# Side-chain swaps in a nanobody against a 2Fe-2S protein

The target was a 2Fe-2S iron-sulfur cluster-binding protein from Marinomonas, possibly just one domain of it. The site considered here spanned several strands, adjoining loops and a short helical stretch.

Target sequence: MLYQCTYRSLAQQDSNISLHADETILEALTKHGVYTKKACINGACGICLMKLITGDIDYHGRTPRGLNSQEIADDYILPCIAKCRSDLTLLARPTTKSKNSAKK

Starting nanobody: QVQLVESGGGVVQPGRSLRLSCAASGSGYIIYEMGWYRQAPGKQRELVASIKMSRGRPNYADSVKGRFTISRDNSKNTMYLQMNSLKPEDTAVYYCYAKVLDLNSDDWDSFYKYWGQGTQVTVSS

Structure prediction before any mutation:
């Protein structure tokens, strides 16, 4: 299954990216040359977080340990472990969401 | 900027239905949430229903649960409020609103709220 993602960068430029349901969102963004901030790829650190504006995702049994309860309530997701279930609109990690990759 | 245009209001008898529509237009905005408020004469504006554009349950005021249904059509950038089993106490001006992300903020948690012009719903025999 193939979906489309509208990704808005911090420079407010939109990119349209094809997402396969079998790949993580981060994998798809990387394949399309979209710069993403990352440290871990298992969802523990939260460095890859982005804000989901439209659409659905699924972690397929994985736990987004790098998100606190407020971030989950504010529709932040972890593209490094999330796979899409629909077309998406995503916003880049905001500059104020600083997570140190050296910390748990 | 975003413009919101309501339609579908009118005068109906108790027990009947109406469907309100709210079409969003404009460019350079990201809508995070849409919904409906209503205001009866002499009363405060109150939330009726809301829905995030991401996955989530719609939220309803207790007074309309089970009678009203909010929905969206992303292909038309339009939100709907299906109002069934209307009562005289539902009489009000209904306003569409949208929460739009403030893209100039340094986090994605600041919003502007935009309002439609309002559409009158009158339930009387």
């Amino acid at each position: 299954m193939l979906y489309q993602c509208t990704y808005r960068s911090l420079a407010q430029q939109d990119s349209n990216i094809s997402l396969h349901a079998d790949e993580t969102i981060l994998e798809a963004l990387t394949k399309h040359g979209v710069y993403t901030k990352k440290a871990c790829i298992n969802g523990a650190c939260g460095i890859c977080l982005m804000k989901l504006i439209t659409g659905d995702i699924d972690y397929h049994g994985r736990t987004p340990r790098g998100l606190n309860s407020q971030e989950i309530a504010d529709d932040y997701i972890l593209p490094c472990i999330a796979k899409c279930r629909s077309d998406l609109t995503l916003l880049a990690r905001p500059t104020t969401k600083s997570k140190n990759s050296a910390k748990k | 900027q975003v413009q919101l245009v309501e339609s579908g209001g009118g005068v109906v008898q108790p027990g009947r239905s109406l469907r309100l529509s709210c079409a969003a237009s404009g460019s350079g905005y990201i809508i995070y949430e849409m919904g409906w408020y209503r205001q009866a004469p002499g009363k405060q504006r109150e939330l009726v229903a809301s829905i995030k554009m991401s996955r989530g349950r719609p939220n309803y005021a207790d007074s309309v649960k089970g009678r009203f249904t909010i929905s969206r059509d992303n292909s038309k950038n339009t939100m709907y409020l299906q109002m069934n089993s209307l009562k005289p106490e539902d009489t009000a001006v209904y306003y569409c609103y949208a929460k739009v992300l403030d893209l100039n903020s340094d986090d994605w948690d600041s919003f502007y709220k935009y309002w439609g012009q309002g559409t009158q719903v009158t339930v009387s025999s």

Every structure and binding effect below was computed, not measured. Numbering is sequential along each chain, and residues are the nanobody's unless marked as the target's. Each trial was compared with the parent, the best design up to that point.

## The three CDR loops

Trial 1 combined Y32R in CDR1 with S54L in CDR2. The starting design could not be placed reliably on the target, so neither old residue had known contacts. Predicted affinity fell below the parent's. The variant's placement was also uncertain, leaving no structural explanation.

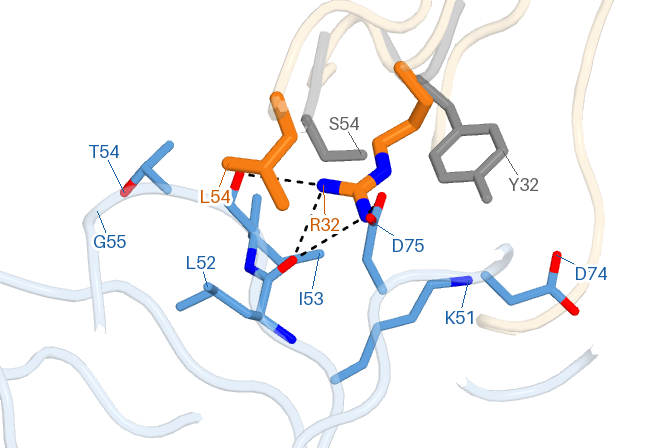
Y32R and S54L near target Lys51 to Gly55 and Asp75, with the old binder laid onto the new pose (old side chains gray, new ones orange, target residues blue). In every panel, a dashed line is a polar contact in that particular model; the discussion ignores those that don't recur across predictions.

Trial 2 made R55S in CDR2, where the arginine's partners were unknown. On this prediction, the swap would make binding weaker. Serine gave up reach and a positive charge, but no dependable pose showed whether either mattered.

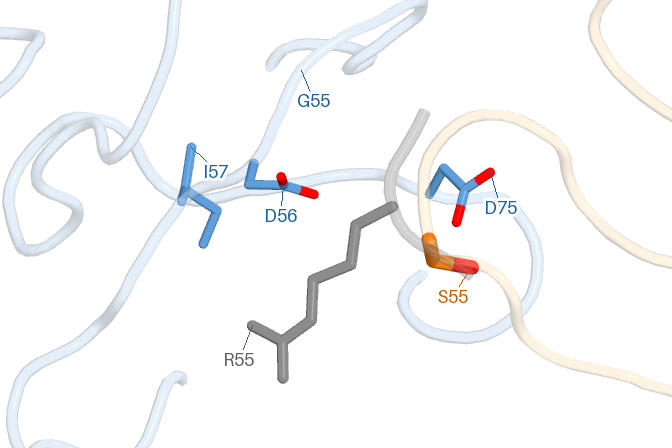
R55S with target Gly55, Asp56, Ile57 and Asp75.

Trial 3 paired Y32F with D106E in CDR3, again without known contacts. The computed effect on binding was negative. Removing a hydroxyl and lengthening an acid left the pose unresolved, and the cause unclear.

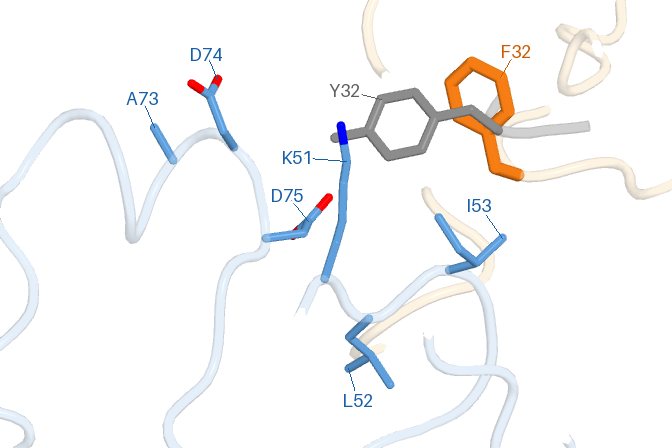
Y32F with target Lys51, Ile53, Asp74 and Asp75.

Trial 4 returned to the unplaced Arg55 with R55N. Predicted affinity was reduced, and no reliable pose emerged. Both shorter, neutral replacements had now fared worse, hinting that length or charge was useful here.

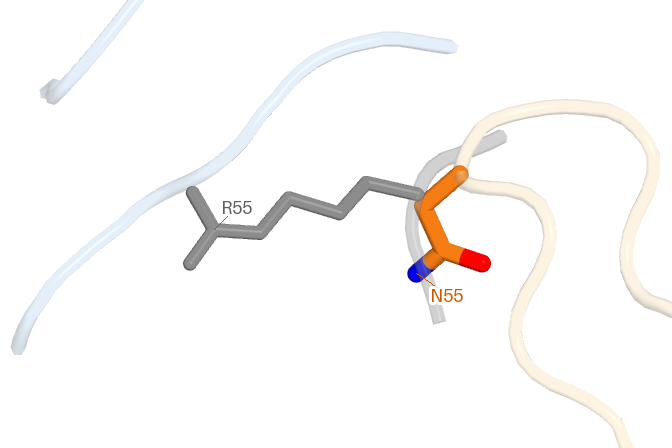
R55N, with the old binder laid onto the new pose and no target residue close enough to draw.

Trial 5 joined M53S in CDR2 to L101Y in CDR3, neither old residue having an established partner. Predicted affinity improved, and this design became the parent. A credible pose appeared: Ser53 rested against target Thr54 and formed a backbone-to-backbone hydrogen bond with target Gly55. Tyr101 lay against target Arg8 and Leu91, hydrogen bonding to the arginine. A small residue may have let the backbones meet while the ring covered a partly nonpolar patch, though neither swap was tested alone.

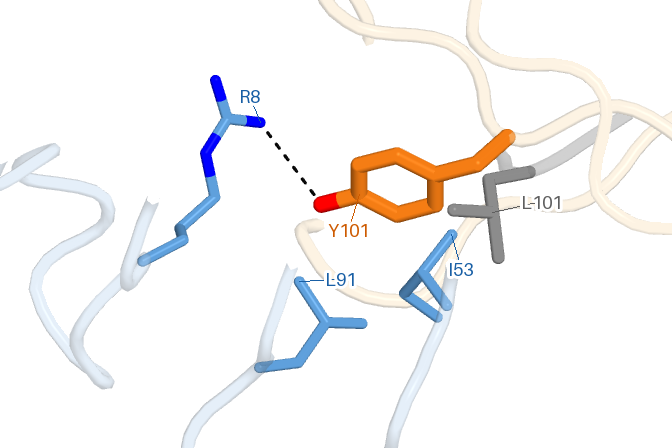
L101Y with target Arg8, Ile53 and Leu91, the old binder laid onto the new pose.

## CDR3 and its neighbors

Trial 6 made L103Q and D107E. Leu103 had grazed target Arg8, and Asp107 had leaned on target Lys99. On this prediction, the pair would make binding much weaker. The pose became unreliable, a larger loss than those modest contacts explained.

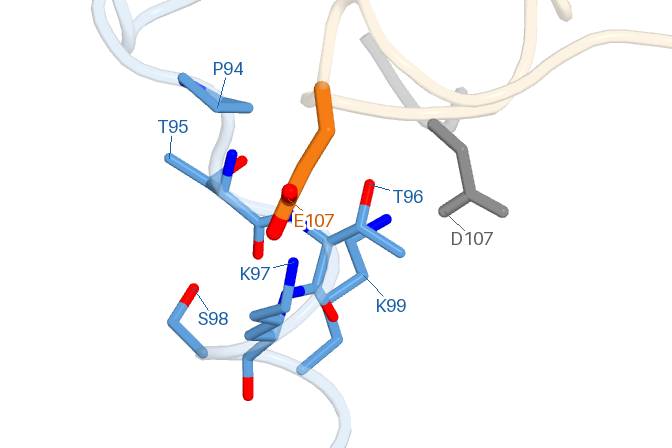
D107E with target Pro94 to Lys99, the variant laid onto the earlier design's pose.

Trial 7 made W108Y. Trp108 had spread across target Leu10, Gln12 and Leu91 through Thr95, hydrogen bonding to that threonine. The computed effect on binding was roughly neutral, so the parent stayed. Tyrosine still touched target Leu10, Leu91 and Pro94 and hydrogen bonded to the target's Ala92 backbone, while Tyr112 reached target Lys103. Tryptophan's full footprint appeared unnecessary.

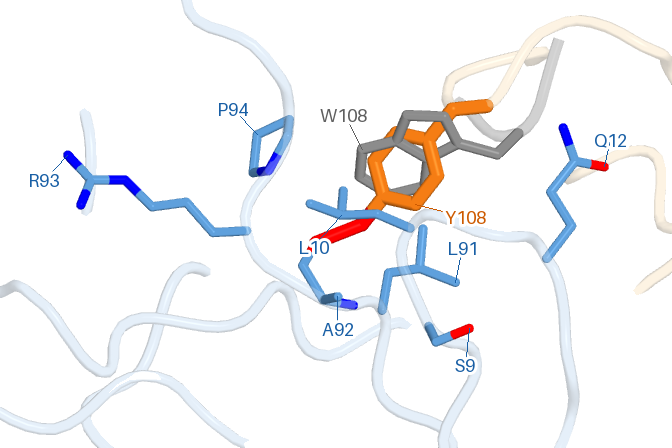
W108Y with target Leu10, Gln12 and Leu91 to Pro94.

Trial 8 combined S54A with Y112E and K113D. Ser54 had touched target Leu52 and Thr54, while the two CDR3 residues had no lasting contacts. Predicted affinity improved, and all three swaps were carried forward. Ala54 nestled against target Leu52 and Asp75 and made a backbone-to-backbone hydrogen bond with target Ile53. The new acids found no steady partners. Closer backbone pairing was a plausible cause, but the added negative charge could also have contributed.

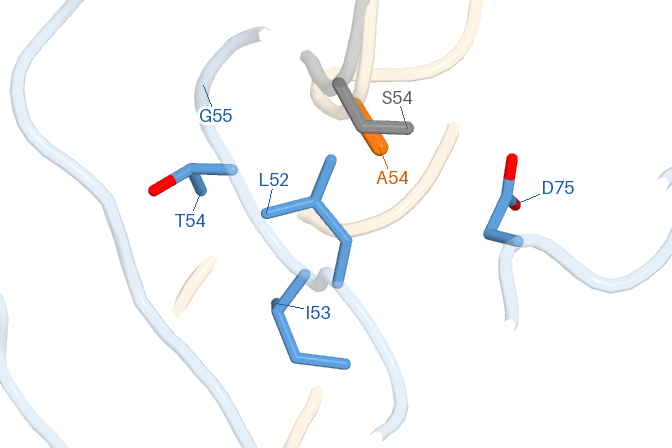
S54A with target Leu52 to Gly55 and Asp75.

Trial 9 made D109S, at an aspartate with no persistent target contact. Predicted affinity dropped relative to the parent. Serine only brushed target Lys97, while Asp106 lost its backbone hydrogen bond to target Gln12 and Trp108 left target Ala92. Asp109 may have helped shape the loop.

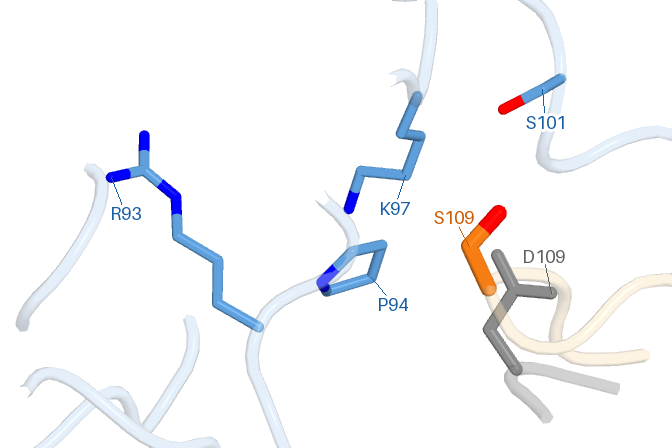
D109S with target Arg93, Pro94, Lys97 and Ser101.

## CDR2 along the target's backbone

Trial 10 brought together A54Q, D106S and D109T. Ala54 had sat against target Leu52 and Asp75 and paired with target Ile53. Asp106 had a backbone hydrogen bond to target Gln12, and Asp109 had no steady partner. On this prediction, binding would be far weaker. No trustworthy pose remained. Glutamine may have crowded alanine's niche, although losing Asp109 had already been unfavorable by itself.

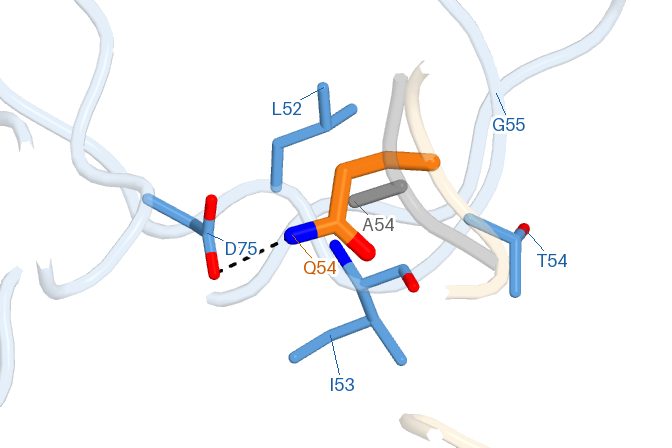
A54Q with target Leu52 to Gly55 and Asp75.

Trial 11 made S53T and Y101F. Ser53 had engaged target Thr54 and Gly55, and Tyr101 had engaged target Arg8 and Leu91. The computed effect on binding was strongly negative, and the placement became uncertain. Threonine's extra methyl could have obstructed backbone pairing, and phenylalanine lacked the hydroxyl for bonding to target Arg8. Either could have been responsible.

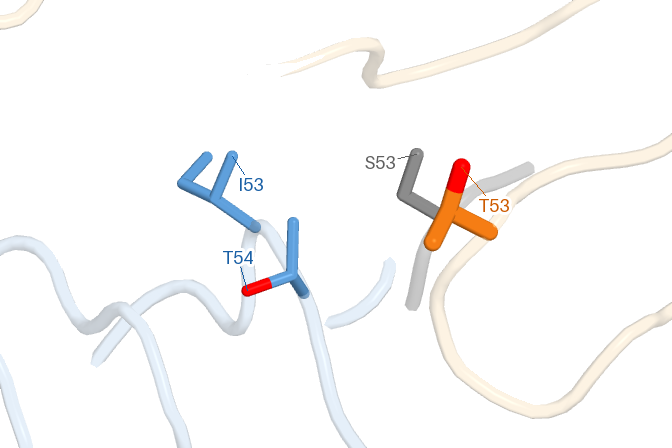
S53T with target Ile53 and Thr54.

Trial 12 made S53G and A54L, at the residues paired with the target's backbone at Gly55 and Ile53, respectively. Predicted affinity was sharply reduced, with no dependable pose. Glycine may have loosened the loop, or leucine may have been too bulky for so close an approach.

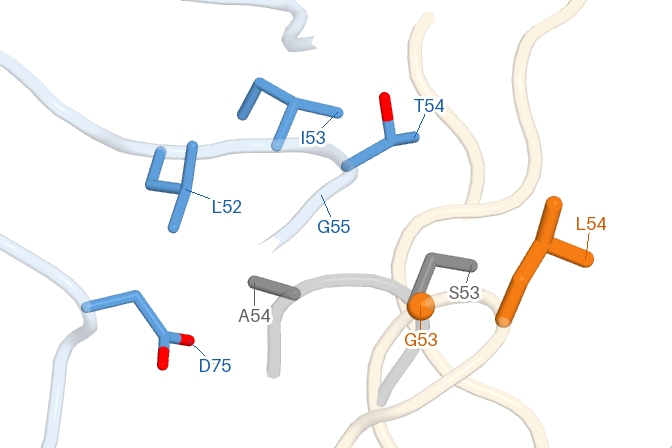
A54L and S53G with target Leu52 to Gly55 and Asp75, the variant laid onto the earlier design's pose.

Trial 13 paired S53D with L103P. Ser53 had met target Thr54 and Gly55, and Leu103 by now had a backbone hydrogen bond to target Arg8. Predicted affinity declined. Pro103 preserved that bond, and Asp53 still touched target Thr54 but bonded to the target's Gly55 backbone through its side chain. Ala54 lost its pairing with target Ile53, and Tyr32 its hydrogen bond to the target's Asp74 backbone. The aspartate may have displaced CDR2, though proline's role could not be separated.

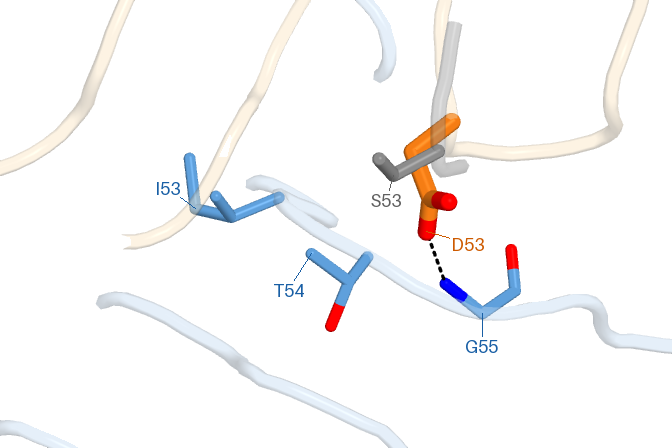
S53D with target Ile53, Thr54 and Gly55.

## Beside target Gln12

Trial 14 combined P58T in CDR2 with D106Q. Pro58 had no lasting contact, and Asp106 had its backbone hydrogen bond to target Gln12. On this prediction, the pair would make binding stronger, and both entered the parent. Gln106 kept the bond, and Thr58 stayed clear of the target. Arg57 gained a hydrogen bond to the target's Ile72 backbone, while Arg55 lost some packing against target Asp56. Removing proline may have let neighboring Arg57 settle, but that was not tested separately.

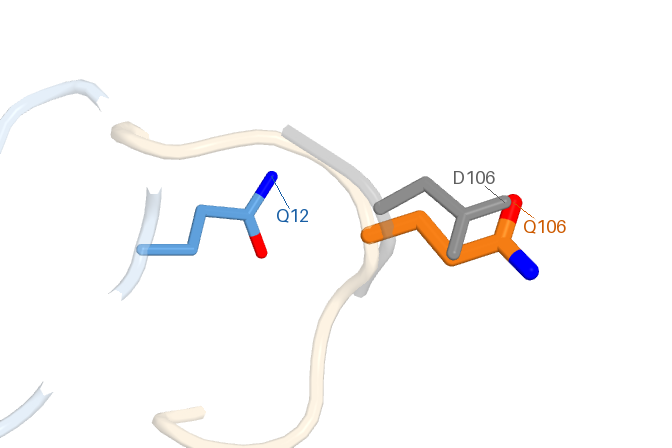
D106Q with target Gln12.

Trial 15 made W108P, replacing a ring that had covered target Leu10 and Leu91 through Pro94. The computed effect on binding was positive, and the swap was kept. Proline touched only target Gln12, and Gln106 lost its bond to that residue, but Ile30 gained contact with target Ile53. Proline may have steadied CDR3 or let the nanobody seat differently. Together with W108Y, this suggested that a broad footprint here counted for little.

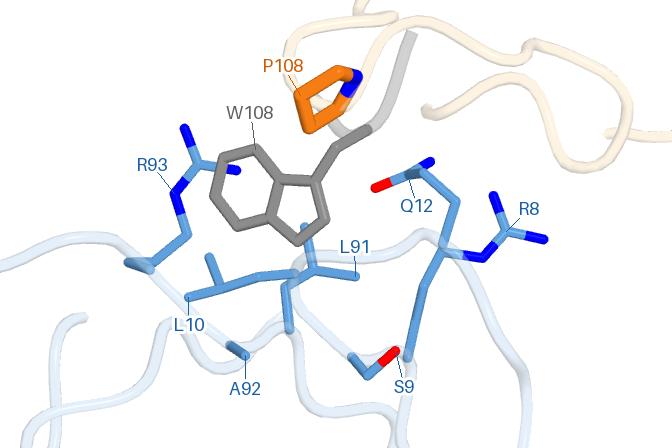
W108P with target Arg8 to Leu10, Gln12 and Leu91 to Arg93.

## Around target Lys51 and Asp75

Trial 16 made Y32R and R57Y. Tyr32 had lain against target Lys51, Ile53 and Asp75, hydrogen bonding to the lysine, the aspartate and the target's Asp74 backbone. Arg57 had formed a salt bridge with target Asp75 and hydrogen bonds to the target's Ile72 and Ala73 backbone. Predicted affinity was greatly reduced. Arg32 still touched target Ile53 but placed a positive charge beside target Lys51, and Tyr57 found no steady partner. Repulsion and lost polar bonds probably outweighed new contacts elsewhere.

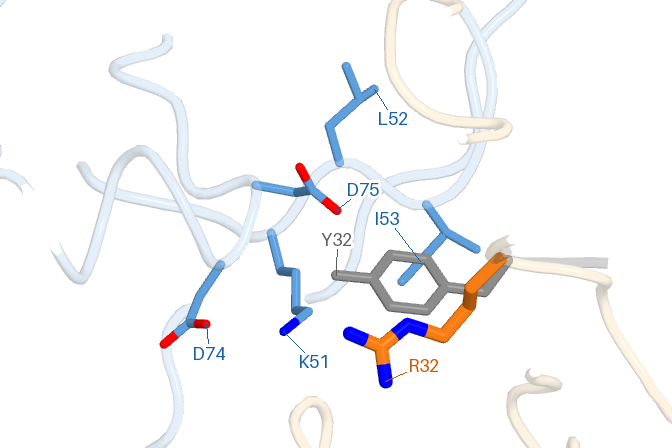
Y32R with target Lys51, Ile53, Asp74 and Asp75.

Trial 17 combined Y32F, R55N and R57Q. Tyr32 and Arg57 had the contacts just described, while Arg55 had touched target Leu52 and Ile57, paired with the target's Gly55 backbone and formed a salt bridge with target Asp56. Predicted affinity fell far below the parent's. Phe32 retained only target Ile53, and Gln57 disengaged. Asn55 made backbone hydrogen bonds along target Gly55 to Ile57, but Ala54 lost its pairing. Neutral amides apparently could not replace the salt bridges, though the missing tyrosine hydroxyl may have mattered too.

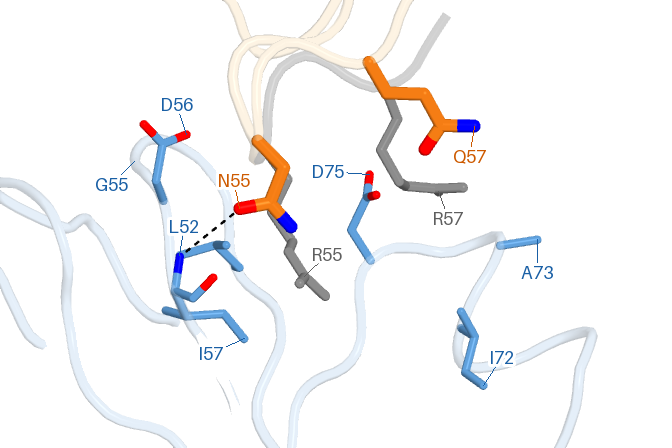
R55N and R57Q with target Gly55 to Ile57, Ile72, Ala73 and Asp75.

Trial 18 made R57L and Y101N. Arg57 had held target Ile72, Ala73 and Asp75, and Tyr101 had rested on target Arg8 and Leu91. On this prediction, binding would be much weaker. Leu57 merely skimmed target Asp75, and Asn101 only grazed target Ile53 and Leu91. Tyr32 also lost its hydrogen bonds to target Lys51 and Asp74. A nonpolar residue facing an acid and a small polar one replacing a ring both seemed poor matches.

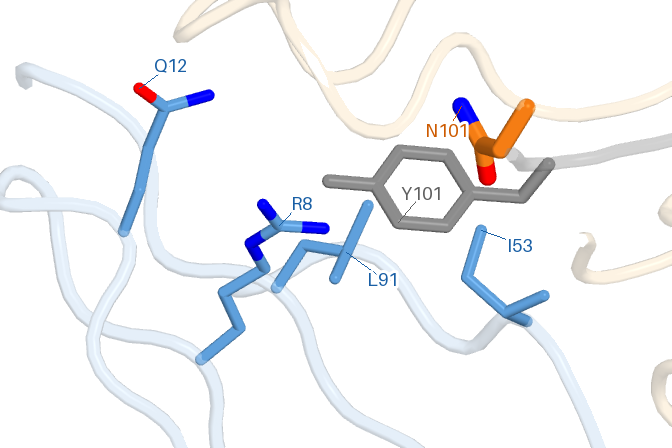
Y101N with target Arg8, Gln12, Ile53 and Leu91.

## The whole interface

The best design came from trial 15 and carried M53S, S54A, P58T, L101Y, D106Q, W108P, Y112E and K113D. Its predicted binding was far better than the start's, with moderate confidence in the interface.

Final nanobody: QVQLVESGGGVVQPGRSLRLSCAASGSGYIIYEMGWYRQAPGKQRELVASIKSARGRTNYADSVKGRFTISRDNSKNTMYLQMNSLKPEDTAVYYCYAKVYDLNSQDPDSFEDYWGQGTQVTVSS

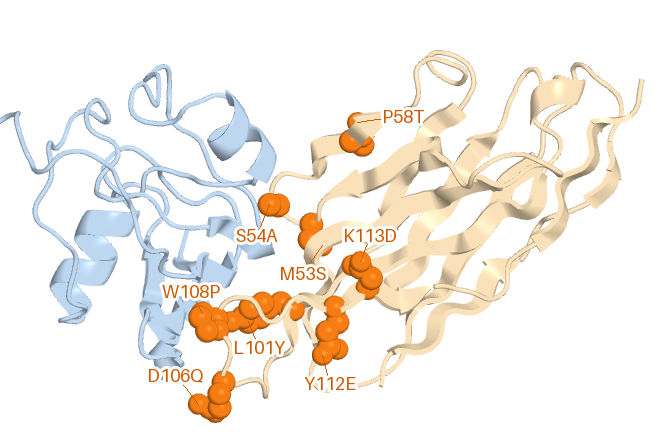
The final complex, with the target pale blue, the nanobody pale orange and side chains that differ from the start as orange spheres.

The predictions favored a CDR2 lying backbone to backbone with target Ile53 and Gly55, using small Ser53 and Ala54. Around it they favored positive charge: Arg55 facing target Asp56, and Lys52 and Arg57 facing target Asp75. Tyr32 supplied a ring against target Ile53 and hydrogen bonds to target Lys51, Asp74 and Asp75, with Ile30 and Phe111 adding nonpolar contact at target Ile53. In CDR3, the preferred residues were Tyr101 over target Arg8 and Leu91, Leu103 with its backbone bond to target Arg8, and compact Pro108.

Most swaps came in groups, so the cautions for individual positions remained inferences. The predictions argued against bulk at nanobody position 54, glycine, branching or an acid at 53, neutral residues at 55 and 57, positive charge beside target Lys51, and giving up Tyr32, Tyr101 or Asp109.